# Mutating a nanobody against GrlR

The target was GrlR from Geothermobacter hydrogeniphilus, annotated as a negative regulator of type III secretion. The site spanned several strands and loops, with hydrophobic side chains lying close to acidic ones.

Target sequence, possibly one domain of the protein: MIEGLWTGEWDSTVLGQSGEGAGVFIFRDGRIYGGSARYYFFGEYHLAGEQVRATLLISHYSGPPSGLLGPVDEGQICLVGTLAGDEMVLKTGEQDEAFSLAARLVKRTGISR

Starting nanobody: QVKLQESGGGLVQPGESLTLSCAVSVRIFRILVLGWYRQAPGKQREMVASISSRGYTEYLDSVKGRFTVSRDNTKNTVKLQMNSLKPEDTAIYYCNAYANRRTRYEQYWGQGTQVTVSS

In silico complex, binder last:
């Protein structure tokens, strides 16, 4: 089941600046909400079998912009990848010239209530 | 569909100042970061200064305190104020825009303007 509380770690490259980070995400009812120390996230996902597609809006809220979006304050990204049990790998899959991101997520708990 | 045109380059003496300007014409795309890069003969292009849509700036270490990047959203321009110029600053300076349309991201470059600081 994709629904749950997930932790994620990522590597990104935006405008030649490499970054890494970690954050917490909730997947529920086709929606994603999450955050890290510098960014908040929200968006949508679609699961077809083991294939995951997600569109996330990512916005800087704290400290200097760095890590996830490099020098960019806010962006919308498309991620594709696979779900395997309590693990999920997502990455930018399209021809983005100056932006790449790869994330590895682990489900920590299901969502009850 | 982003077009960039630099101006303001020229020949100056050490210690003098120049202001580079870049006119930005954009359709469909949203500009995320504007910046200035430079390339001296035989060297790789390097980022000099950048400014985000919210005004967050970043500078090459060797120009900090001497160069200032700013943007004017009303006139759709980005400027680089270059003070205390040194012969090592001699290069072609390029305006750069990082822009997106939905989830598609692209960089756009100007044609460049020569800055020469006499030795």
């Amino acid at each position: 089941m994709i629904e749950g509380l997930w932790t994620g770690e990522w590597d990104s490259t935006v405008l030649g600046q490499s970054g890494e980070g970690a954050g917490v995400f909730i997947f529920r009812d086709g929606r994603i909400y999450g955050g890290s120390a510098r960014y908040y996230f929200f968006g949508e996902y679609h699961l077809a079998g083991e294939q995951v597609r997600a569109t996330l809006l990512i916005s800087h809220y704290s400290g200097p912009p760095s890590g996830l979006l490099g020098p960019v304050d806010e962006g919308q990204i498309c991620l594709v990848g696979t779900l395997a049990g309590d693990e999920m790998v997502l990455k930018t899959g399209e021809q983005d010239e100056a932006f790449s991101l790869a994330a590895r997520l682990v489900k920590r708990t299901g969502i009850s209530r | 569909q982003v077009k960039l045109q630099e101006s303001g380059g020229g020949l100056v003496q050490p210690g003098e100042s120049l202001t580079l300007s870049c006119a930005v014409s954009v359709r469909i795309f949203r500009i995320l970061v504007l910046g200035w890069y430079r390339q001296a003969p035989g060297k790789q292009r390097e980022m000099v200064a950048s400014i985000s849509s919210r005004g967050y700036t970043e500078y090459l270490d060797s120009v900090k305190g001497r160069f200032t990047v700013s943007r004017d959203n009303t006139k759709n321009t980005v400027k680089l104020q270059m003070n205390s110029l040194k012969p090592e600053d001699t290069a072609i300076y390029y305006c750069n825009a990082y822009a997106n349309r939905r989830t598609r991201y692209e960089q756009y470059w100007g044609q460049g303007t020569q800055v020469t600081v006499s030795s």

Residues are numbered sequentially along each chain, not by an antibody scheme. All structures and outcomes here were computed, and none was confirmed by experiment. Each variant was built on the best design so far, the current lead, and compared with it.

## Y98E and Q107L

With Y98E and Q107L made together, the starting design was predicted to remain much the better binder. In CDR3, Y98 had rested against the target's V14, L15, V72 and A98, and Q107 against L15 and A98. The variant could not be placed reliably. A charge in that hydrophobic patch was a plausible cause, though neither mutation was tried alone.

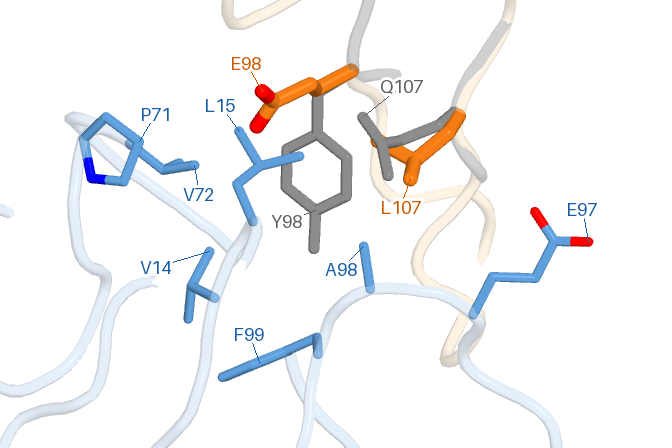
Y98E and Q107L laid onto the earlier pose near the target's V14, L15, V72 and A98, with old side chains gray, new ones orange and target residues blue. The close-ups each come from a single predicted structure, whose polar contacts are dashed; the discussion ignores those that don't recur across predictions.

## V33T

With V33T in place, the target was predicted to be engaged less well than by the current lead. V33, in CDR1, had nestled against the target's L15, P71 and V72, and the variant had no dependable pose. Threonine swaps a methyl for a hydroxyl while keeping valine's shape, which suggested that polarity was the problem.

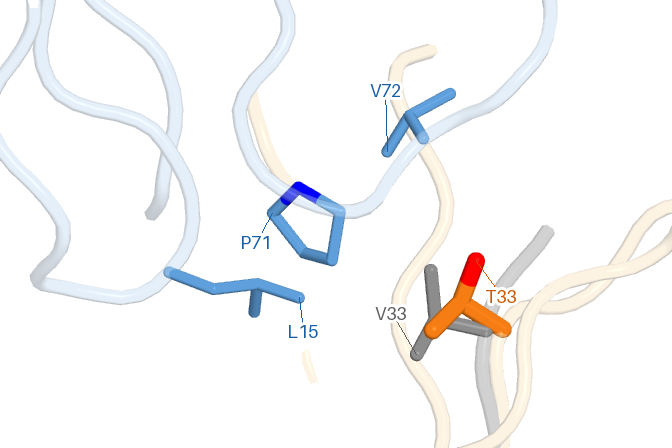
V33T laid onto the earlier pose beside the target's L15, P71 and V72.

## Y56I

Y56I was predicted to be highly detrimental to binding. The CDR2 tyrosine had lain against the target's P64 and P65, and with isoleucine the binder's position became uncertain. Aromatic rings stack well on prolines, and a shorter, branched side chain may have been unable to reach them.

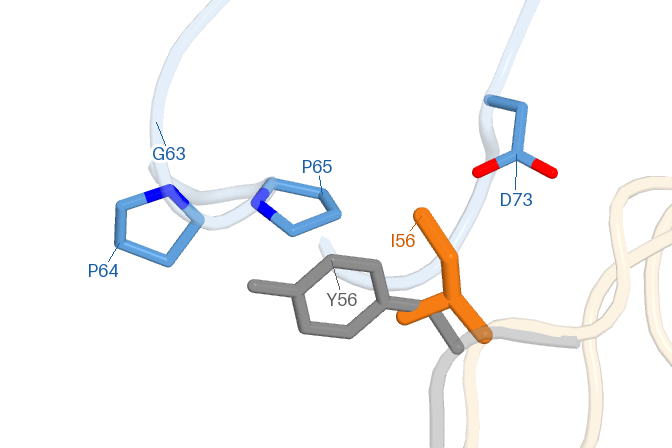
Y56I with the target's P64, P65 and D73.

## Y56R

Versus the current lead, the Y56R variant was predicted to be the stronger binder. Arginine gave up the target's P64 but kept P65, and added a hydrogen bond to the backbone of P71 and a salt bridge with D73. Its long chain and charged tip apparently served both the proline surface and the acid nearby. This variant became the lead.

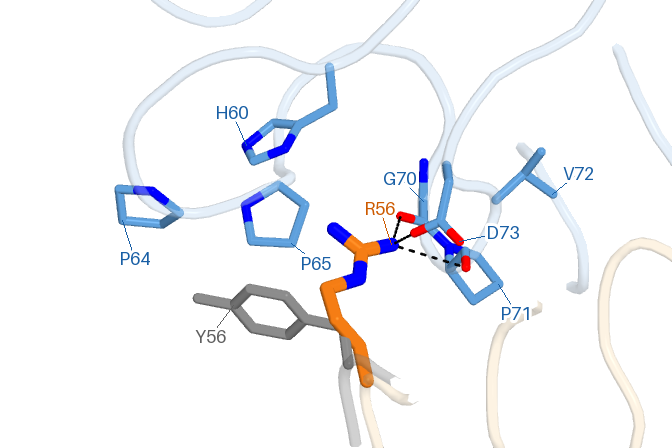
Y56R among the target's P64, P65, P71 and D73.

## R30Y

Introduced into this binder, R30Y was a predicted setback. R30, in CDR1, had formed a salt bridge with the target's E74, whereas tyrosine found no lasting partner. The binder's Y98 also lost its contact with the target's V14 and its hydrogen bond to the backbone of A98. Removing a positive charge beside an acid probably contributed.

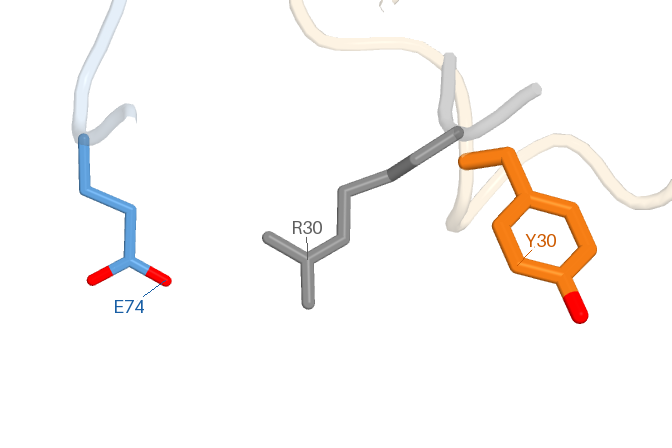
R30Y near the target's E74.

## Y98F and E106R

Once Y98F and E106R went in, the current lead was predicted to be outperformed. Lacking the hydroxyl, F98 dropped the hydrogen bond to the target's A98 backbone. It still touched L15, V72 and A98, and traded V14 for F99. Position 106, also in CDR3, had no stable contact before or after.

A plain aromatic ring may have suited the hydrophobic patch, and reversing the charge at 106 may have suited the acidic surroundings. Their effects could not be separated, and both were carried forward.

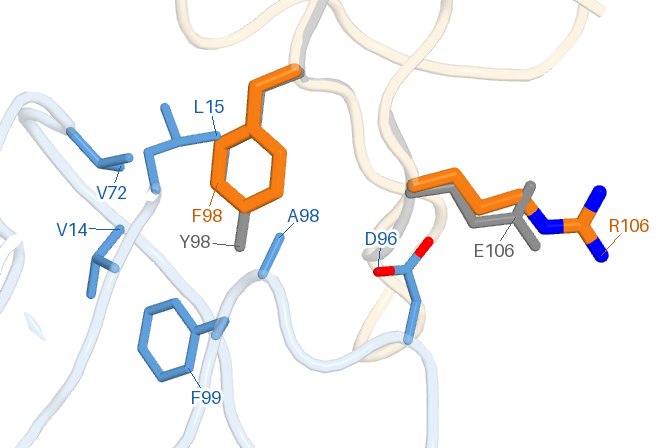
Y98F and E106R with the target's V14, L15, V72, D96, A98 and F99.

## Q107M

With Q107M, the modelled binder engaged the target worse than the current lead did. Glutamine had touched the target's L15 and A98, but methionine kept only L15. The salt bridge to the target's E74 also passed from the binder's R54 to R30. Extra hydrophobicity seemed to buy nothing here.

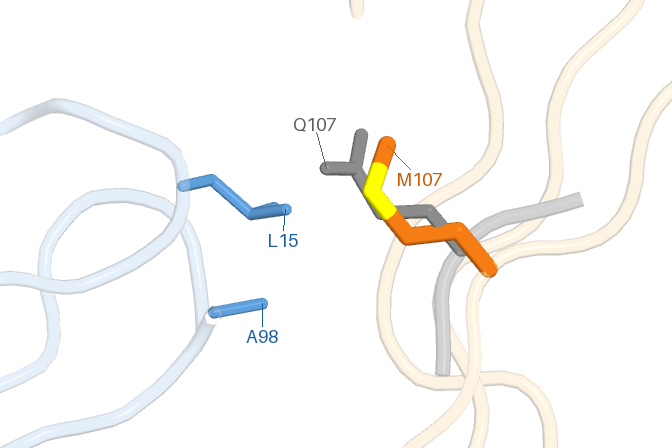
Q107M beside the target's L15 and A98.

## S53G and F98K

Together, S53G and F98K were predicted to harm binding severely. S53, in CDR2, had hydrogen-bonded to the target's D73 through both backbone and side chain, while F98 had sat among L15, V72, A98 and F99. No trustworthy pose emerged. Either losing the serine hydroxyl or putting a charge in the hydrophobic patch could have been responsible.

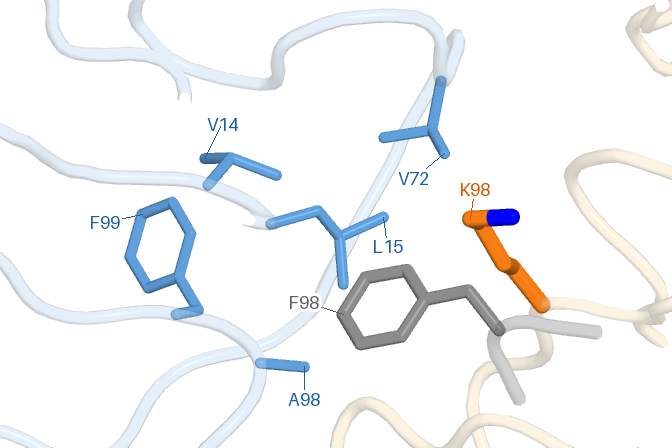
F98K with the target's V14, L15, V72, A98 and F99.

## R56S and R106K

Against the current lead, the variant with R56S and R106K was predicted to be a far weaker binder. R56 had touched the target's P65 and P71, hydrogen-bonded to the G70 and P71 backbone, and paired with D73. R106 had held no regular contact. The variant lacked a reliable pose. Since lysine preserved the charge at 106, the short serine was the likelier cause, though this was not isolated.

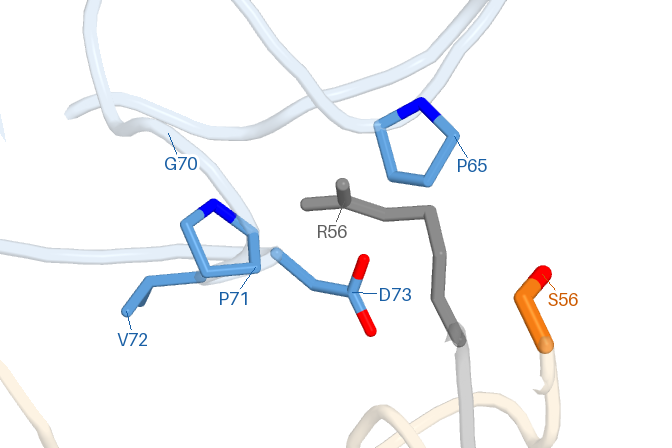
R56S near the target's P65, G70, P71 and D73.

## V33S

V33S set binding back in the prediction. Serine lost valine's contact with the target's L15 and only grazed P71 and V72, while the binder's F98 slipped away from the target's F99. Along with V33T, this suggested that position 33 needed a nonpolar side chain to fill its space.

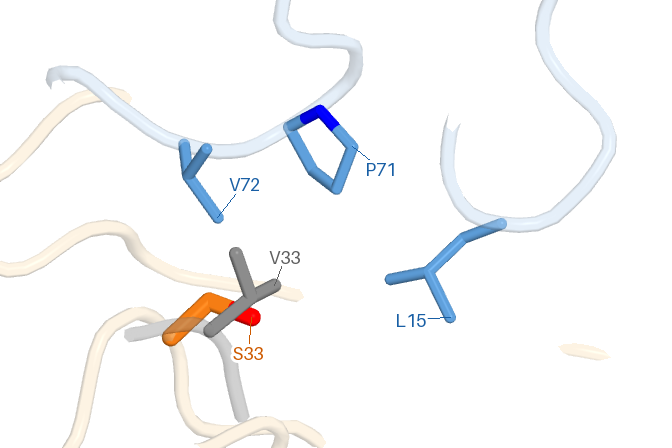
V33S beside the target's L15, P71 and V72.

## L32Y and T103D

With L32Y and T103D added, the current lead was expected to stay the better binder by a wide margin. L32, in CDR1, had leaned on the target's V72, and T103, in CDR3, on the strand residues Q76, I77 and C78. The variant's placement was uncertain. Tyrosine may have been too bulky, or aspartate too costly to bury against the strand.

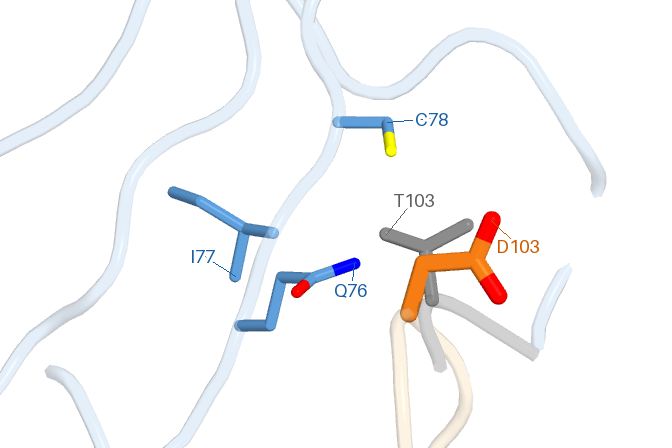
T103D with the target's Q76, I77 and C78.

## R56Q and Y105N

With R56Q and Y105N in place, modelled engagement of the target was poorer than the current lead's. Q56 kept only the target's P65, losing the loop hydrogen bonds and the D73 salt bridge. In CDR3, N105 retained tyrosine's contacts with the target's Q76 backbone and F99, and added hydrogen bonds to D96 and E97.

Elsewhere, the binder's R30, N100 and R106 gained contacts, while T103 lost the target's C78. The new bonds may simply not have repaid the loss of arginine, but the pairing left asparagine's own effect unknown.

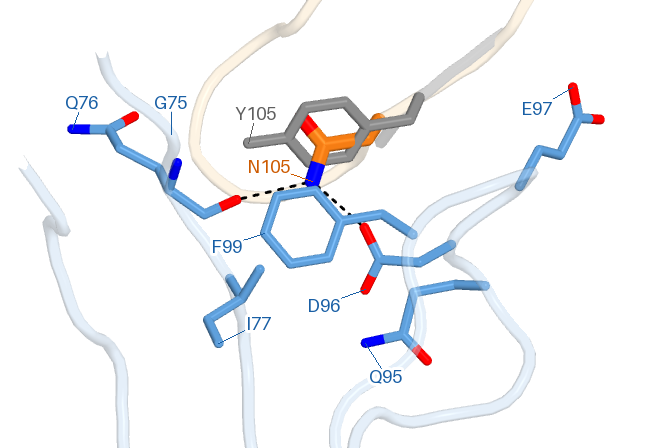
Y105N among the target's Q76, D96, E97 and F99.

## N100Q

N100Q was predicted to benefit binding. In the current lead, this CDR3 asparagine had made no consistent contact. Glutamine, one methylene longer, lay against the target's Q76 and hydrogen-bonded to its backbone. The binder's Y105 also gained contacts with the target's I77 and D96 and a backbone hydrogen bond with E97. The extra reach plausibly helped seat the loop, and the mutation was kept.

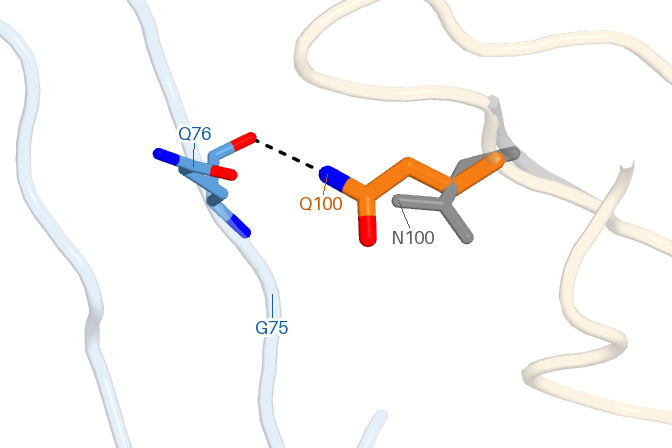
N100Q next to the target's G75 and Q76.

## S53K

Compared with the current lead, the S53K variant was predicted to bind more weakly. Lysine kept the backbone hydrogen bond to the target's D73 but lost the one from the side chain, and formed no salt bridge. The binder's R56 lost its hold on the target's P71, and Q100 stopped resting against Q76. A small, well-placed hydroxyl apparently mattered more here than a complementary charge.

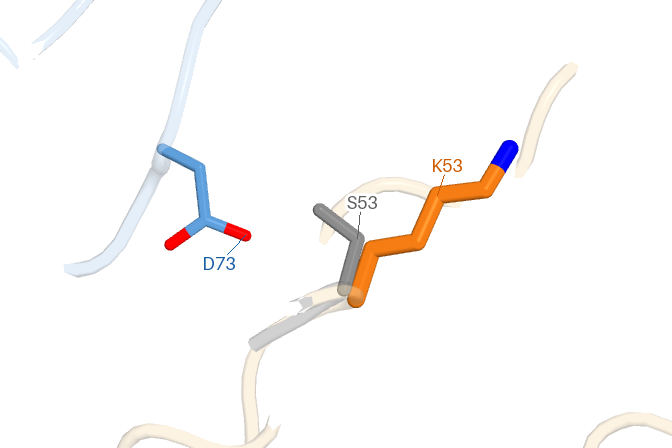
S53K beside the target's D73.

## R104H

Introduced into the current lead, R104H was a neutral change for predicted binding. The CDR3 arginine had only brushed the target's D96, and histidine made no persistent contact, so there was probably little to lose. The lead kept R104.

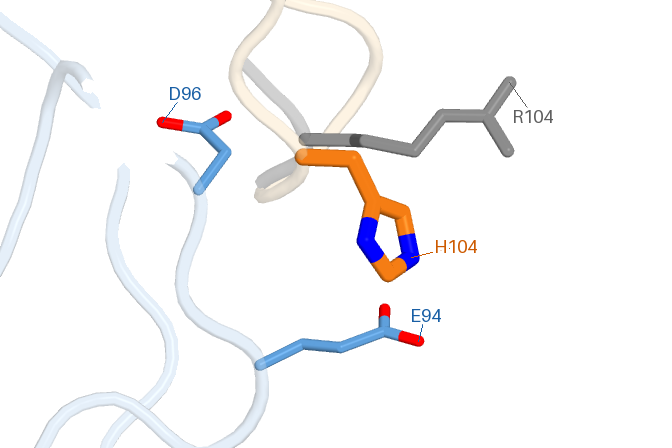
R104H near the target's E94 and D96.

## R54Q and R104Q

When R54Q and R104Q were combined, the current lead was predicted to remain the better binder. In CDR2, Q54 kept arginine's contacts with the target's D73 but lost the hydrogen bonds to S59 and the H60 backbone, along with the E74 salt bridge. Q104 skimmed the target's D96 just as arginine had, and the binder's Q100 no longer rested against Q76. Since position 104 had tolerated histidine, R54Q was the more likely cause.

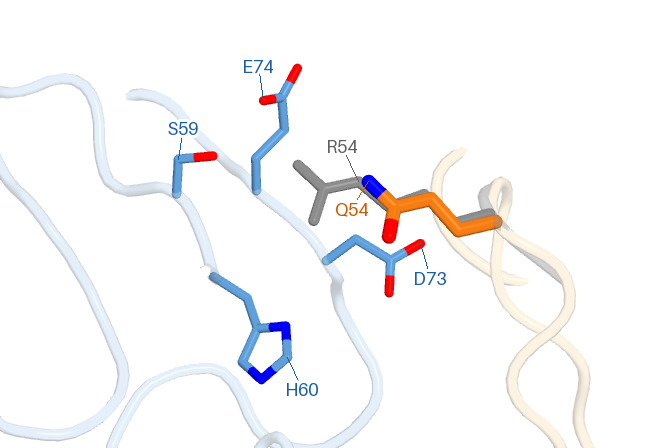
R54Q with the target's S59, H60, D73 and E74.

## The best design

The best design carried Y56R, Y98F, N100Q and E106R. It was predicted to bind far better than the starting nanobody, with moderate confidence in the modelled interface. In that model, F98 also touched the target's V14, and R106 lay against the target's E97.

Final sequence: QVKLQESGGGLVQPGESLTLSCAVSVRIFRILVLGWYRQAPGKQREMVASISSRGRTEYLDSVKGRFTVSRDNTKNTVKLQMNSLKPEDTAIYYCNAFAQRRTRYRQYWGQGTQVTVSS

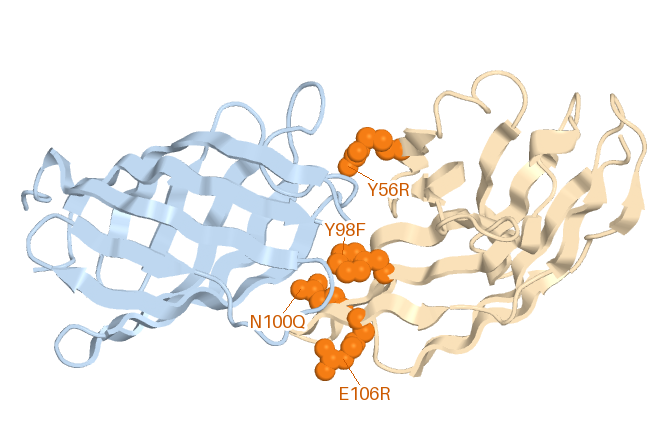
The whole final complex, with the target pale blue, the binder pale orange and the side chains that differ from the start as orange spheres.

## What this target wants from a binder

The predictions favored a nonpolar center, with the binder's V33 and an aromatic ring at 98 covering the target's L15 and V72, and L32 alongside. Hydroxyl side chains at 33 fared worse, and both variants with a charge at 98 fared far worse, although each carried a second mutation.

Around the target's D73 and E74, they favored precisely placed hydrogen-bond donors and positive charges: serines at binder positions 52 and 53, and arginines at 30, 54 and 56. Shorter side chains at 56 were disfavored, as was lysine at 53.

Along the target's Q76 to C78 and D96 to F99, the favored CDR3 was neutral at its main contacts, with Q100 long enough to reach the target backbone and T103, Y105 and Q107 nearby. Methionine at 107 looked best avoided, while position 104 appeared to leave room for change.